The starting design was a 94-residue helical minibinder, modelled with its second and fourth helices lying against an iron-containing redox enzyme family protein from Archangiaceae.

Target sequence: MMERPTDSELMKACVARMGSRLEPAEESALRHWWAREHGHRSAFAHTLLALPESQWAAAVLQHPAARHPWYGRLAHEVSVREYAAFLLENAAYPSFLPLVRRTLDLPLTDTARAAIVRNIEDEQVPVPHADLMRRLFLAVKAKASPELPLATYPSLVDRCLVLYYGYYLEPWNLIGSLFATEAIAHYRLEHMGKGLERLGFAAADMEFISVHLACDDDHARDWGDNVIEESVRRDPRVRVTIAEGIAAALETSAHYFDDLCLRATRPDFSFEVHP

Starting binder sequence: MTEDDREMLEEILEEAKELKDNLTPENKQKIVQNALLALMELGAREVFRTDERKEGLMPYFFLLYVKAVKSKDLDEIKEAAQDAIEAIEEILDE

In silico complex, binder last:
């Protein structure tokens, strides 16, 4: 009898298999993880399902993750060391482009497909946006001490596994999760920018922020209006799965942001030790 | 793979070797930082996310990150670092 992989081993497998398929045992472990962590009706998914899809963007903006206190700490409180650690820890997060490209495998309307392709194209302009993030990190790191106050976050692993579950097993969940991510991004990016200005960074250092702010509202509208509404109109059966993907992404993001808020009191915080 | 990509891999490799050879309980946070930096550098470059031969590097550094954070056994961390080192060396040797 084979022992089930830990969440960390499962996440390693998810990273290793991108572009292909999970092994059957890995797939079973990911399904089991989802059933354990997200198999019960989410209160927020229930809230979404009581609303027409045209109102989901507004509902998402009322979720605690959308305006989480962590964003205020980024804007007003964190040190350059804490900011650099935050940026670097997000390197463990799944790459955005492969996730978006995966959704093109779904039976999409022409309108939905075009919206997703626009998102992909925007992520390459003026340069790939992962490179903009790297440039931002290097600028912030250059003003930080050599050692950063990195910490372990089980909640970050959970946040990543929601996206991998969608990527490998349920791409309609992934549609919902990507929509949620885009819908709350504008507030996050504004507060990231305020934090960088407070810490003395110039506009030239903040190209990641300015490029994303220029297009984030359009992307959120595209995901809502042109992907989700079109897809549900074509096949109402996907509605529940999309709502579950939205709720899981927001819940795990809020838990991760809660853990980030705890960092300010204990930079080397371990979740197994901290209450 | 460009010459810039190769230089990046050589820098990651050199630092990973130094950290593996000098690992103590007090400095394992440096391995955590190295692994995350490697993930950021690799993830910014499409060839390491899409090329069949090179996309396998990121999982090695992700496992190194997880082991360095979760494991209390320095030998497990050194083993994960050695695996990542060998993966880079294989790519650099062409």
């Amino acid at each position: 009898m084979m022992e089930r992989p830990t969440d960390s081993e499962l996440m390693k497998a998810c990273v290793a298999r991108m572009g292909s398929r999970l092994e059957p045992a890995e797939e079973s472990a990911l399904r089991h993880w989802w059933a354990r962590e997200h198999g019960h009706r989410s209160a927020f998914a229930h809230t979404l399902l009581a609303l027409p899809e045209s109102q989901w963007a507004a509902a998402v903006l009322q979720h605690p993750a959308a305006r989480h206190p962590w964003y205020g700490r980024l804007a007003h409180e964190v040190s350059v060391r804490e900011y650099a650690a935050f940026l670097l820890e997000n390197a463990a997060y799944p790459s955005f482009l492969p996730l978006v490209r995966r959704t093109l495998d779904l039976p999409l309307t022409d309108t939905a497909r075009a919206a997703i392709v626009r998102n992909i194209e925007d992520e390459q302009v003026p340069v790939p946006h992962a490179d903009l993030m790297r440039r931002l990190f290097l600028a912030v790191k250059a003003k930080a001490s050599p050692e950063l106050p990195l910490a372990t976050y089980p909640s970050l692993v959970d946040r990543c596994l929601v996206l991998y579950y969608g990527y490998y097993l349920e791409p309609w969940n992934l549609i919902g999760s990507l929509f949620a991510t885009e819908a709350i991004a504008h507030y996050r990016l504004e507060h990231m920018g305020k934090g960088l200005e407070r810490l003395g960074f110039a506009a030239a250092d903040m190209e990641f922020i300015s490029v994303h702010l220029a297009c984030d509202d359009d992307h959120a509208r595209d995901w809502g209006d042109n992907v989700i509404e079109e897809s549900v109109r074509r096949d109402p059966r996907v509605r529940v799965t999309i709502a579950e993907g939205i709720a899981a992404a927001l819940e795990t993001s809020a838990h991760y942001f809660d853990d980030l808020c705890l960092r300010a009191t204990r930079p080397d915080f371990s979740f197994e030790v901290h209450p | 793979m460009t010459e810039d990509d190769r230089e990046m891999l050589e820098e990651i490799l050199e630092e990973a070797k130094e950290l593996k050879d000098n690992l103590t309980p007090e400095n394992k946070q440096k391995i955590v930082q190295n692994a995350l930096l490697a993930l950021m550098e690799l993830g910014a470059r499409e060839v390491f996310r899409t090329d069949e031969r090179k996309e396998g590097l990121m999982p090695y550094f992700f496992l190194l990150y997880v082991k360095a954070v979760k494991s209390k056994d320095l030998d497990e961390i050194k083993e994960a670092a050695q695996d990542a080192i060998e993966a880079i060396e294989e790519i650099l040797d062409e």

Every structure and binding outcome here came from computation, not experiment.

Binder helix 2 supplied most of the interface. Its Gln33 hydrogen-bonded to the backbone of target Pro146 and Leu148, in a loop. Binder Leu36, Leu37 and Met40 covered a hydrophobic patch formed by target Leu88, Ala91, Phe137 and Leu150, and binder Glu41 made a salt bridge with target Arg134. From helix 4, binder Pro59, Phe62, Leu63 and Val66 rested along the target helix carrying Ser8, Met11, Lys12 and Val15.

The first variant, Gln33→Lys + Glu41→Met + Arg49→Glu, scored far below the starting design. It could not be placed reliably on the target, so only the old contacts offered clues. Lysine cannot reproduce the hydrogen-bonding pattern of a glutamine amide, and methionine has no charge to pair with target Arg134. Either loss may have mattered, whereas binder Arg49 had only grazed target Ser95.

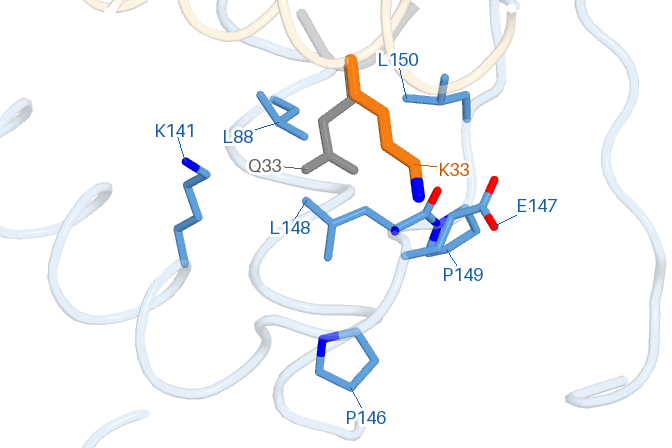
Gln33→Lys beside target Pro146, Leu148 and Leu150, with the old side chain gray, the new one orange and target residues blue. These views use one predicted model apiece and draw its polar contacts as dashes; only those that persist from model to model count as bonds in the text.

Val32→Ile + Phe62→Leu + Val69→Gln also scored far below the start, and gave no trustworthy binding geometry. The binder's two valines had rested on target Leu150 and Thr152, and its Phe62 on target Met11 and Lys12. Leucine is hydrophobic but lacks a broad aromatic face, one plausible cost among the three swaps.

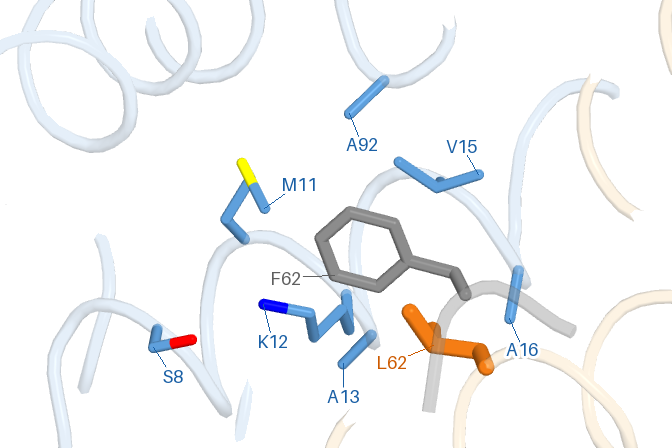
Phe62→Leu near target Met11, Lys12 and Val15.

With Gln33→Asn + Leu39→Phe + Met40→Ile, the binder scored far below the starting design, and its placement was uncertain. Asparagine keeps the amide but is one carbon shorter, perhaps too short to reach the target loop. Branched isoleucine may also have fitted poorly where flexible binder Met40 had stretched among target Leu88, Ala91, Arg134 and Phe137.

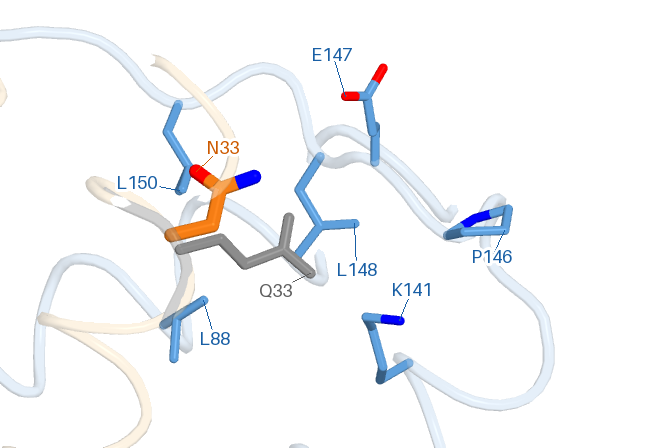
Gln33→Asn, superimposed on the earlier design's pose, near target Pro146, Leu148 and Leu150.

Next came Gly43→Phe + Phe62→Trp + Val66→Asn, which scored far below the start. No dependable complex emerged. The swaps put a ring where binder Gly43 had skimmed target Ala130, enlarged the ring facing target Met11 and Lys12, and made the side chain on target Ser8 polar. Crowding was a possible cause, though it could not be confirmed.

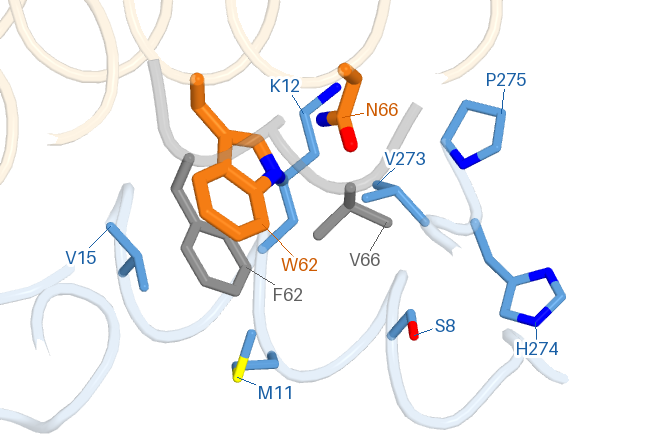
Phe62→Trp + Val66→Asn with target Ser8, Met11, Lys12 and Val15.

Asn34→Leu + Leu39→Met + Ala44→Gly scored above the starting design and became the current lead. Binder Met39 settled against target Ala92, where leucine had only brushed target Ala91. Binder Gly44 gave up alanine's packing on target Arg134, and position 34 had no lasting contact before or after. The binder also shifted: its Met40 reached target Met133, its Phe62 target Ala92, and its Arg45 target Arg134, while its Glu41 stopped packing on that arginine but kept the salt bridge. A flexible methionine and one less methyl group may have let the helices seat better, but no swap was tested alone.

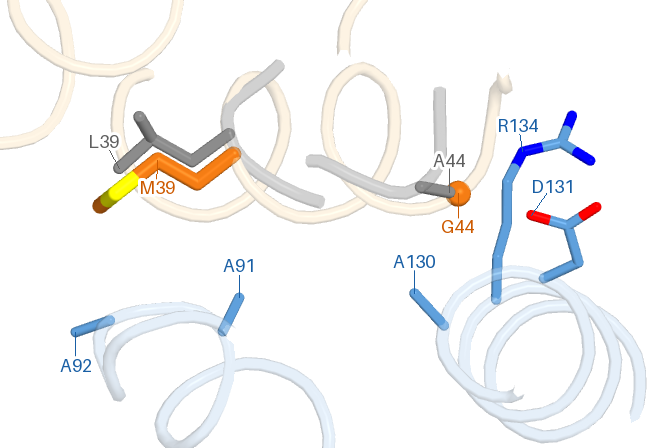
Ala44→Gly + Leu39→Met with target Ala91, Ala92, Ala130, Asp131 and Arg134.

Built on that design, Gly56→Gln + Leu63→Phe + Lys70→Arg scored above it, and all three swaps were carried forward. The contacts did little to explain the gain. Binder Phe63 lay on target Lys12 as leucine had, and binder position 70 traded a faint contact with target Val157 for faint ones with target Asp7 and Ser8. Binder Gln56 had no steady partner, although replacing glycine might have stabilized helix 4.

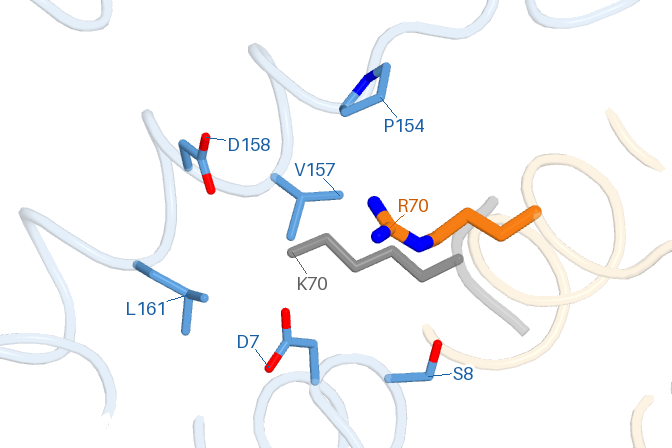
Lys70→Arg near target Asp7, Ser8 and Val157.

The variant Leu36→Ala + Leu37→Tyr + Tyr60→Thr scored far below the current lead. Binder Leu36 had spanned target Leu88, Glu89 and Leu150, and alanine reached only the first of these. In this combination binder Tyr37 did not keep leucine's contact with target Phe137, while binder position 60 stayed out of steady contact. Thinner coverage of the hydrophobic patch was the likeliest explanation.

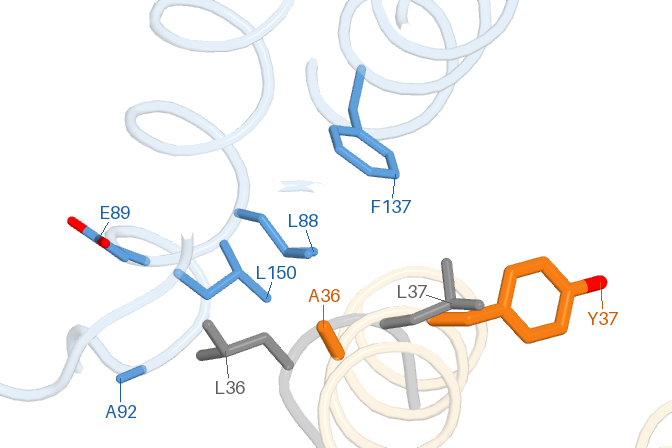
Leu36→Ala + Leu37→Tyr with target Leu88, Glu89, Phe137 and Leu150.

Gln33→Lys + Leu37→Lys + Phe63→Ala likewise scored far below the current lead, with no credible bound arrangement. It removed the amide that bonded to the target loop, put a charge where leucine had met target Phe137, and cut back the side chain on target Lys12. Any of these could have contributed.

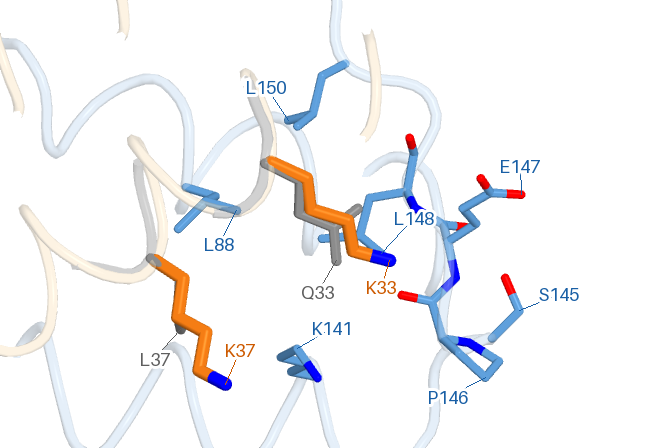
Gln33→Lys + Leu37→Lys, overlaid on the earlier design's pose, near target Leu88, Lys141, Pro146 and Leu148.

A variant carrying Gln29→Leu + Leu37→Gly + Tyr60→Ser scored below the current lead. Binder position 29 only grazed target Leu150 with either side chain. Glycine at binder position 37 lost the contact with target Phe137 and may have loosened helix 2, since further along the binder Met39 no longer sat on target Ala92, nor its Arg45 on target Arg134.

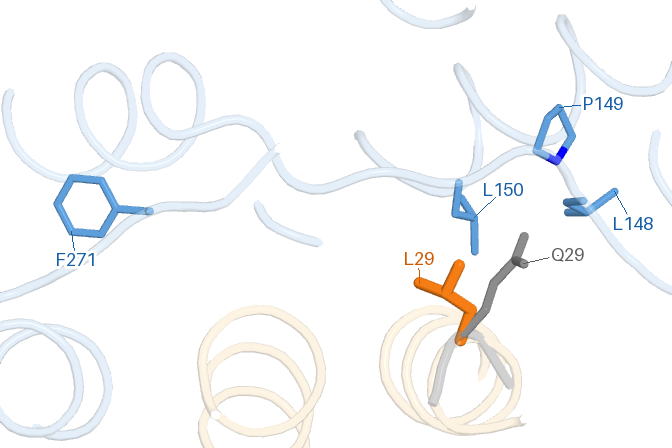
Gln29→Leu near target Leu148, Pro149, Leu150 and Phe271.

After Leu36→Val + Arg45→Lys + Arg49→Leu, the design scored far below the current lead and could not be positioned with confidence. Valine is shorter than leucine and less suited to a helix, so it probably covered target Leu88 and Leu150 less well. Binder Arg49 had formed a salt bridge with target Asp131 in the current lead, which leucine could not supply.

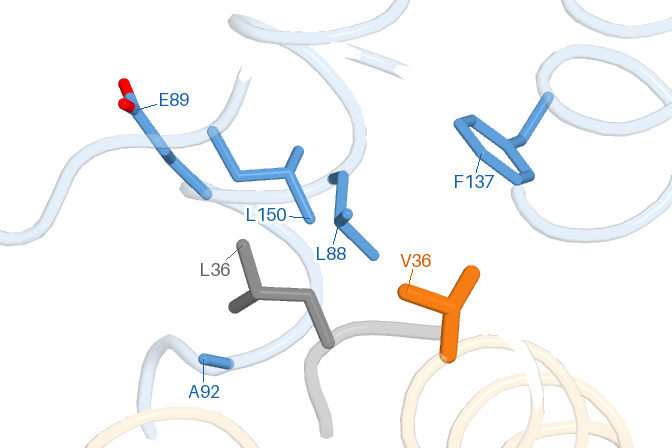
Leu36→Val among target Leu88, Glu89, Phe137 and Leu150.

Val32→Ala + Glu41→Leu + Arg45→Tyr scored far below the current lead as well. Binder Tyr45 lay against target Asp131 and removed a positive charge from beside target Arg134, but binder Leu41 abandoned the salt bridge to that arginine. Binder Ala32 remained marginal. Elsewhere the binder's Pro59 gained target Lys12 and its Met40 lost target Met133. The missing charge pair may have outweighed any relief from repulsion.

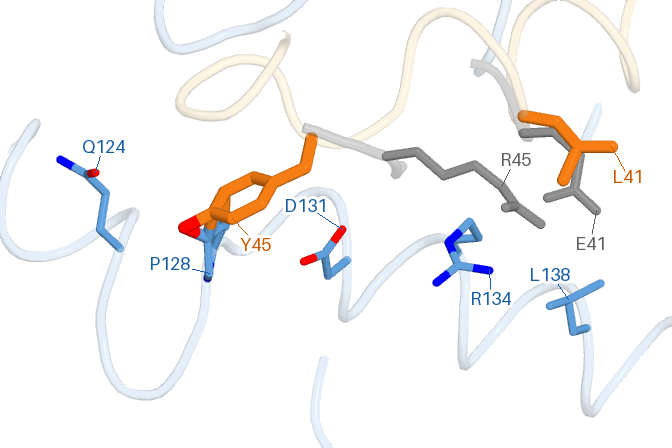
Arg45→Tyr + Glu41→Leu with target Asp131, Arg134 and Leu138.

The combination Val32→Phe + Arg49→Trp + Gln56→Ile scored far below the current lead. Both new rings found partners, binder Phe32 on target Leu150 and Ala151, and binder Trp49 on target Ala130, while binder Ile56 found none. However, the salt bridge to target Asp131 disappeared, and binder Met39 came off target Ala92. Bulk at the edges may have disturbed the fit in the middle.

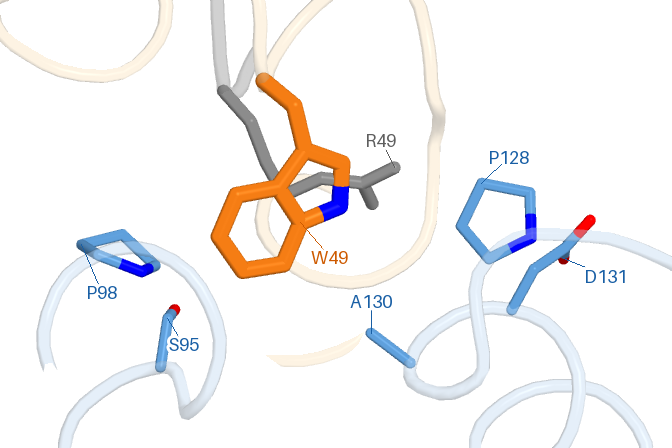
Arg49→Trp near target Pro128, Ala130 and Asp131.

With Gln33→Glu + Glu41→Tyr + Ala68→Ile, the binder again scored far below the current lead. Its Glu33 still touched target Leu150 but lost the backbone hydrogen bonds, consistent with a carboxylate being unable to donate them. Its Tyr41 leaned on target Arg134 without a charge to pair, and its Ile68 only skimmed target Thr152 and Val273. New packing appeared on target Lys12, Val15 and Thr152, while binder Met40 left target Met133 and binder Arg45 stopped packing on target Arg134. The added packing apparently did not replace the specific polar interactions.

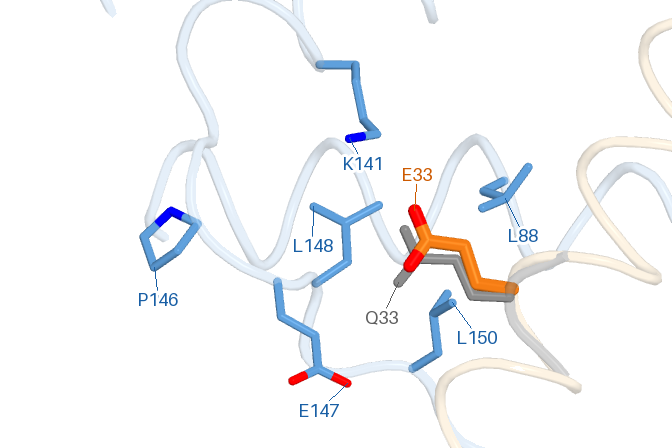
Gln33→Glu beside target Pro146, Glu147, Leu148 and Leu150.

Gln29→His + Leu37→Tyr + Met58→Phe scored above the current lead and replaced it. Where glutamine had only brushed target Leu150, binder His29 hydrogen-bonded to target Glu147 and nestled against both it and target Phe271. Binder Phe58 firmed up a glancing contact with target Val15. This time binder Tyr37 did rest on target Phe137, suggesting that its fit depended on its surroundings, perhaps on having binder Leu36 next door. Each ring was a plausible contributor, but their shares could not be separated.

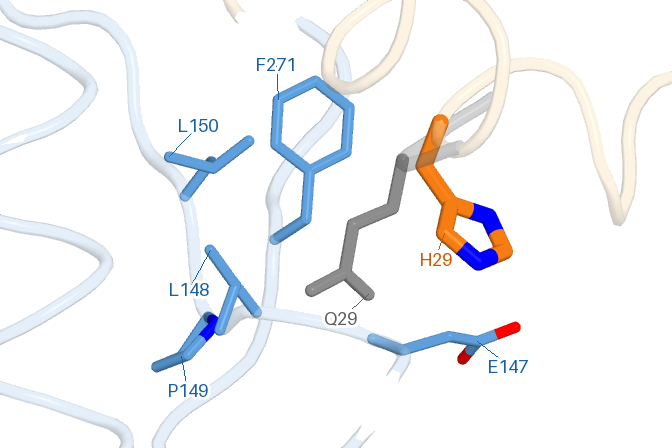
Gln29→His near target Glu147, Leu150 and Phe271.

Made from that design, Gln33→Asp + Glu41→Asp + Arg49→Tyr scored far below it and yielded no reliable complex. Aspartate at binder position 33 has neither glutamine's reach nor its hydrogen-bond donor. At position 41 it kept the charge but may have fallen short of target Arg134. Binder Arg49 had by then only grazed target Pro128 and Ala130, so its earlier salt bridge was not at stake.

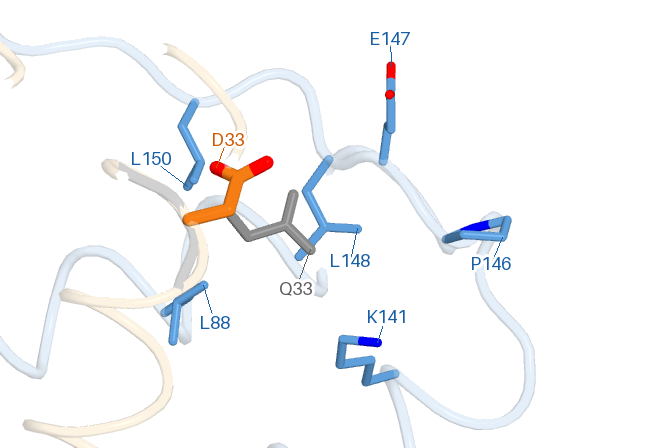
Gln33→Asp, placed on the earlier design's pose, near target Pro146, Glu147 and Leu148.

Lys28→Glu + Phe58→Tyr + Val66→Ile scored about level with the current lead and was not carried forward. Binder Tyr58 stayed on target Val15 and added a hydrogen bond to the backbone of target Ala91. Binder Ile66 reached target Ser8 as well as Lys12, and binder Phe63 picked up target Ala16. Binder Glu28, however, lost lysine's contact with target Val273, so gains and losses may have cancelled.

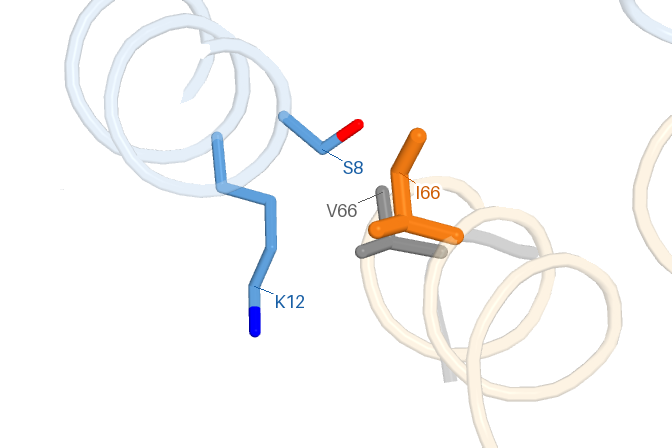
Val66→Ile with target Ser8 and Lys12.

The best design overall was the one produced by Gln29→His + Leu37→Tyr + Met58→Phe, which also inherited Asn34→Leu + Leu39→Met + Ala44→Gly and Gly56→Gln + Leu63→Phe + Lys70→Arg. It scored far above the start, and its interface was predicted with confidence.

Final binder sequence: MTEDDREMLEEILEEAKELKDNLTPENKHKIVQLALYAMMELGGREVFRTDERKEQLFPYFFFLYVKAVRSKDLDEIKEAAQDAIEAIEEILDE

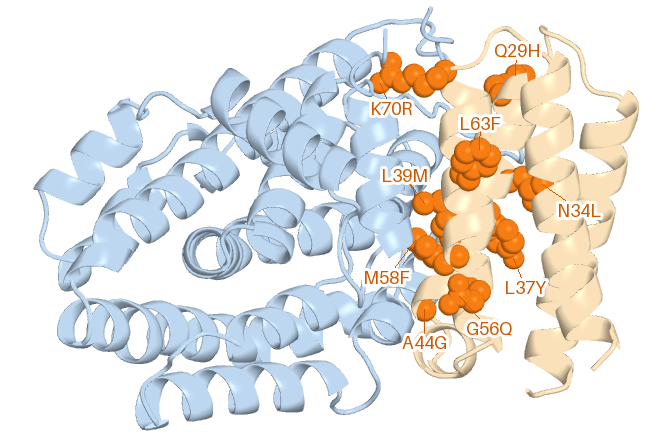
The whole final complex, with the target pale blue, the binder pale orange and side chains that differ from the start as orange spheres.

The predictions favored a binder whose helix 2 had a hydrophobic center between two polar anchors. Binder Leu36, Tyr37, Met39 and Met40 covered target Leu88, Ala91, Ala92, Met133, Phe137 and Leu150. On one side, the long neutral amide of binder Gln33 bonded to the target loop's backbone, while binder His29 and Lys30 engaged target Glu147. On the other, the long acidic side chain of binder Glu41 paired with target Arg134. Along helix 4, the predictions favored aromatic rings at binder positions 58, 62 and 63 over target Met11, Lys12 and Val15, with binder Arg70 hydrogen-bonding to target Ser8 in the final model.

Because swaps always came in threes, the cautions rest on recurring patterns. Every variant that replaced binder Gln33, Leu36, Glu41 or Phe62 scored far below its parent. So did those altering binder Val32, Arg45 or Arg49, though usually alongside one of those four. For predicted binding, the changes to avoid were shortening or charging the amide at 33, shortening or neutralizing the acid at 41, shrinking the side chains at 36 and 37, and resizing the ring at 62.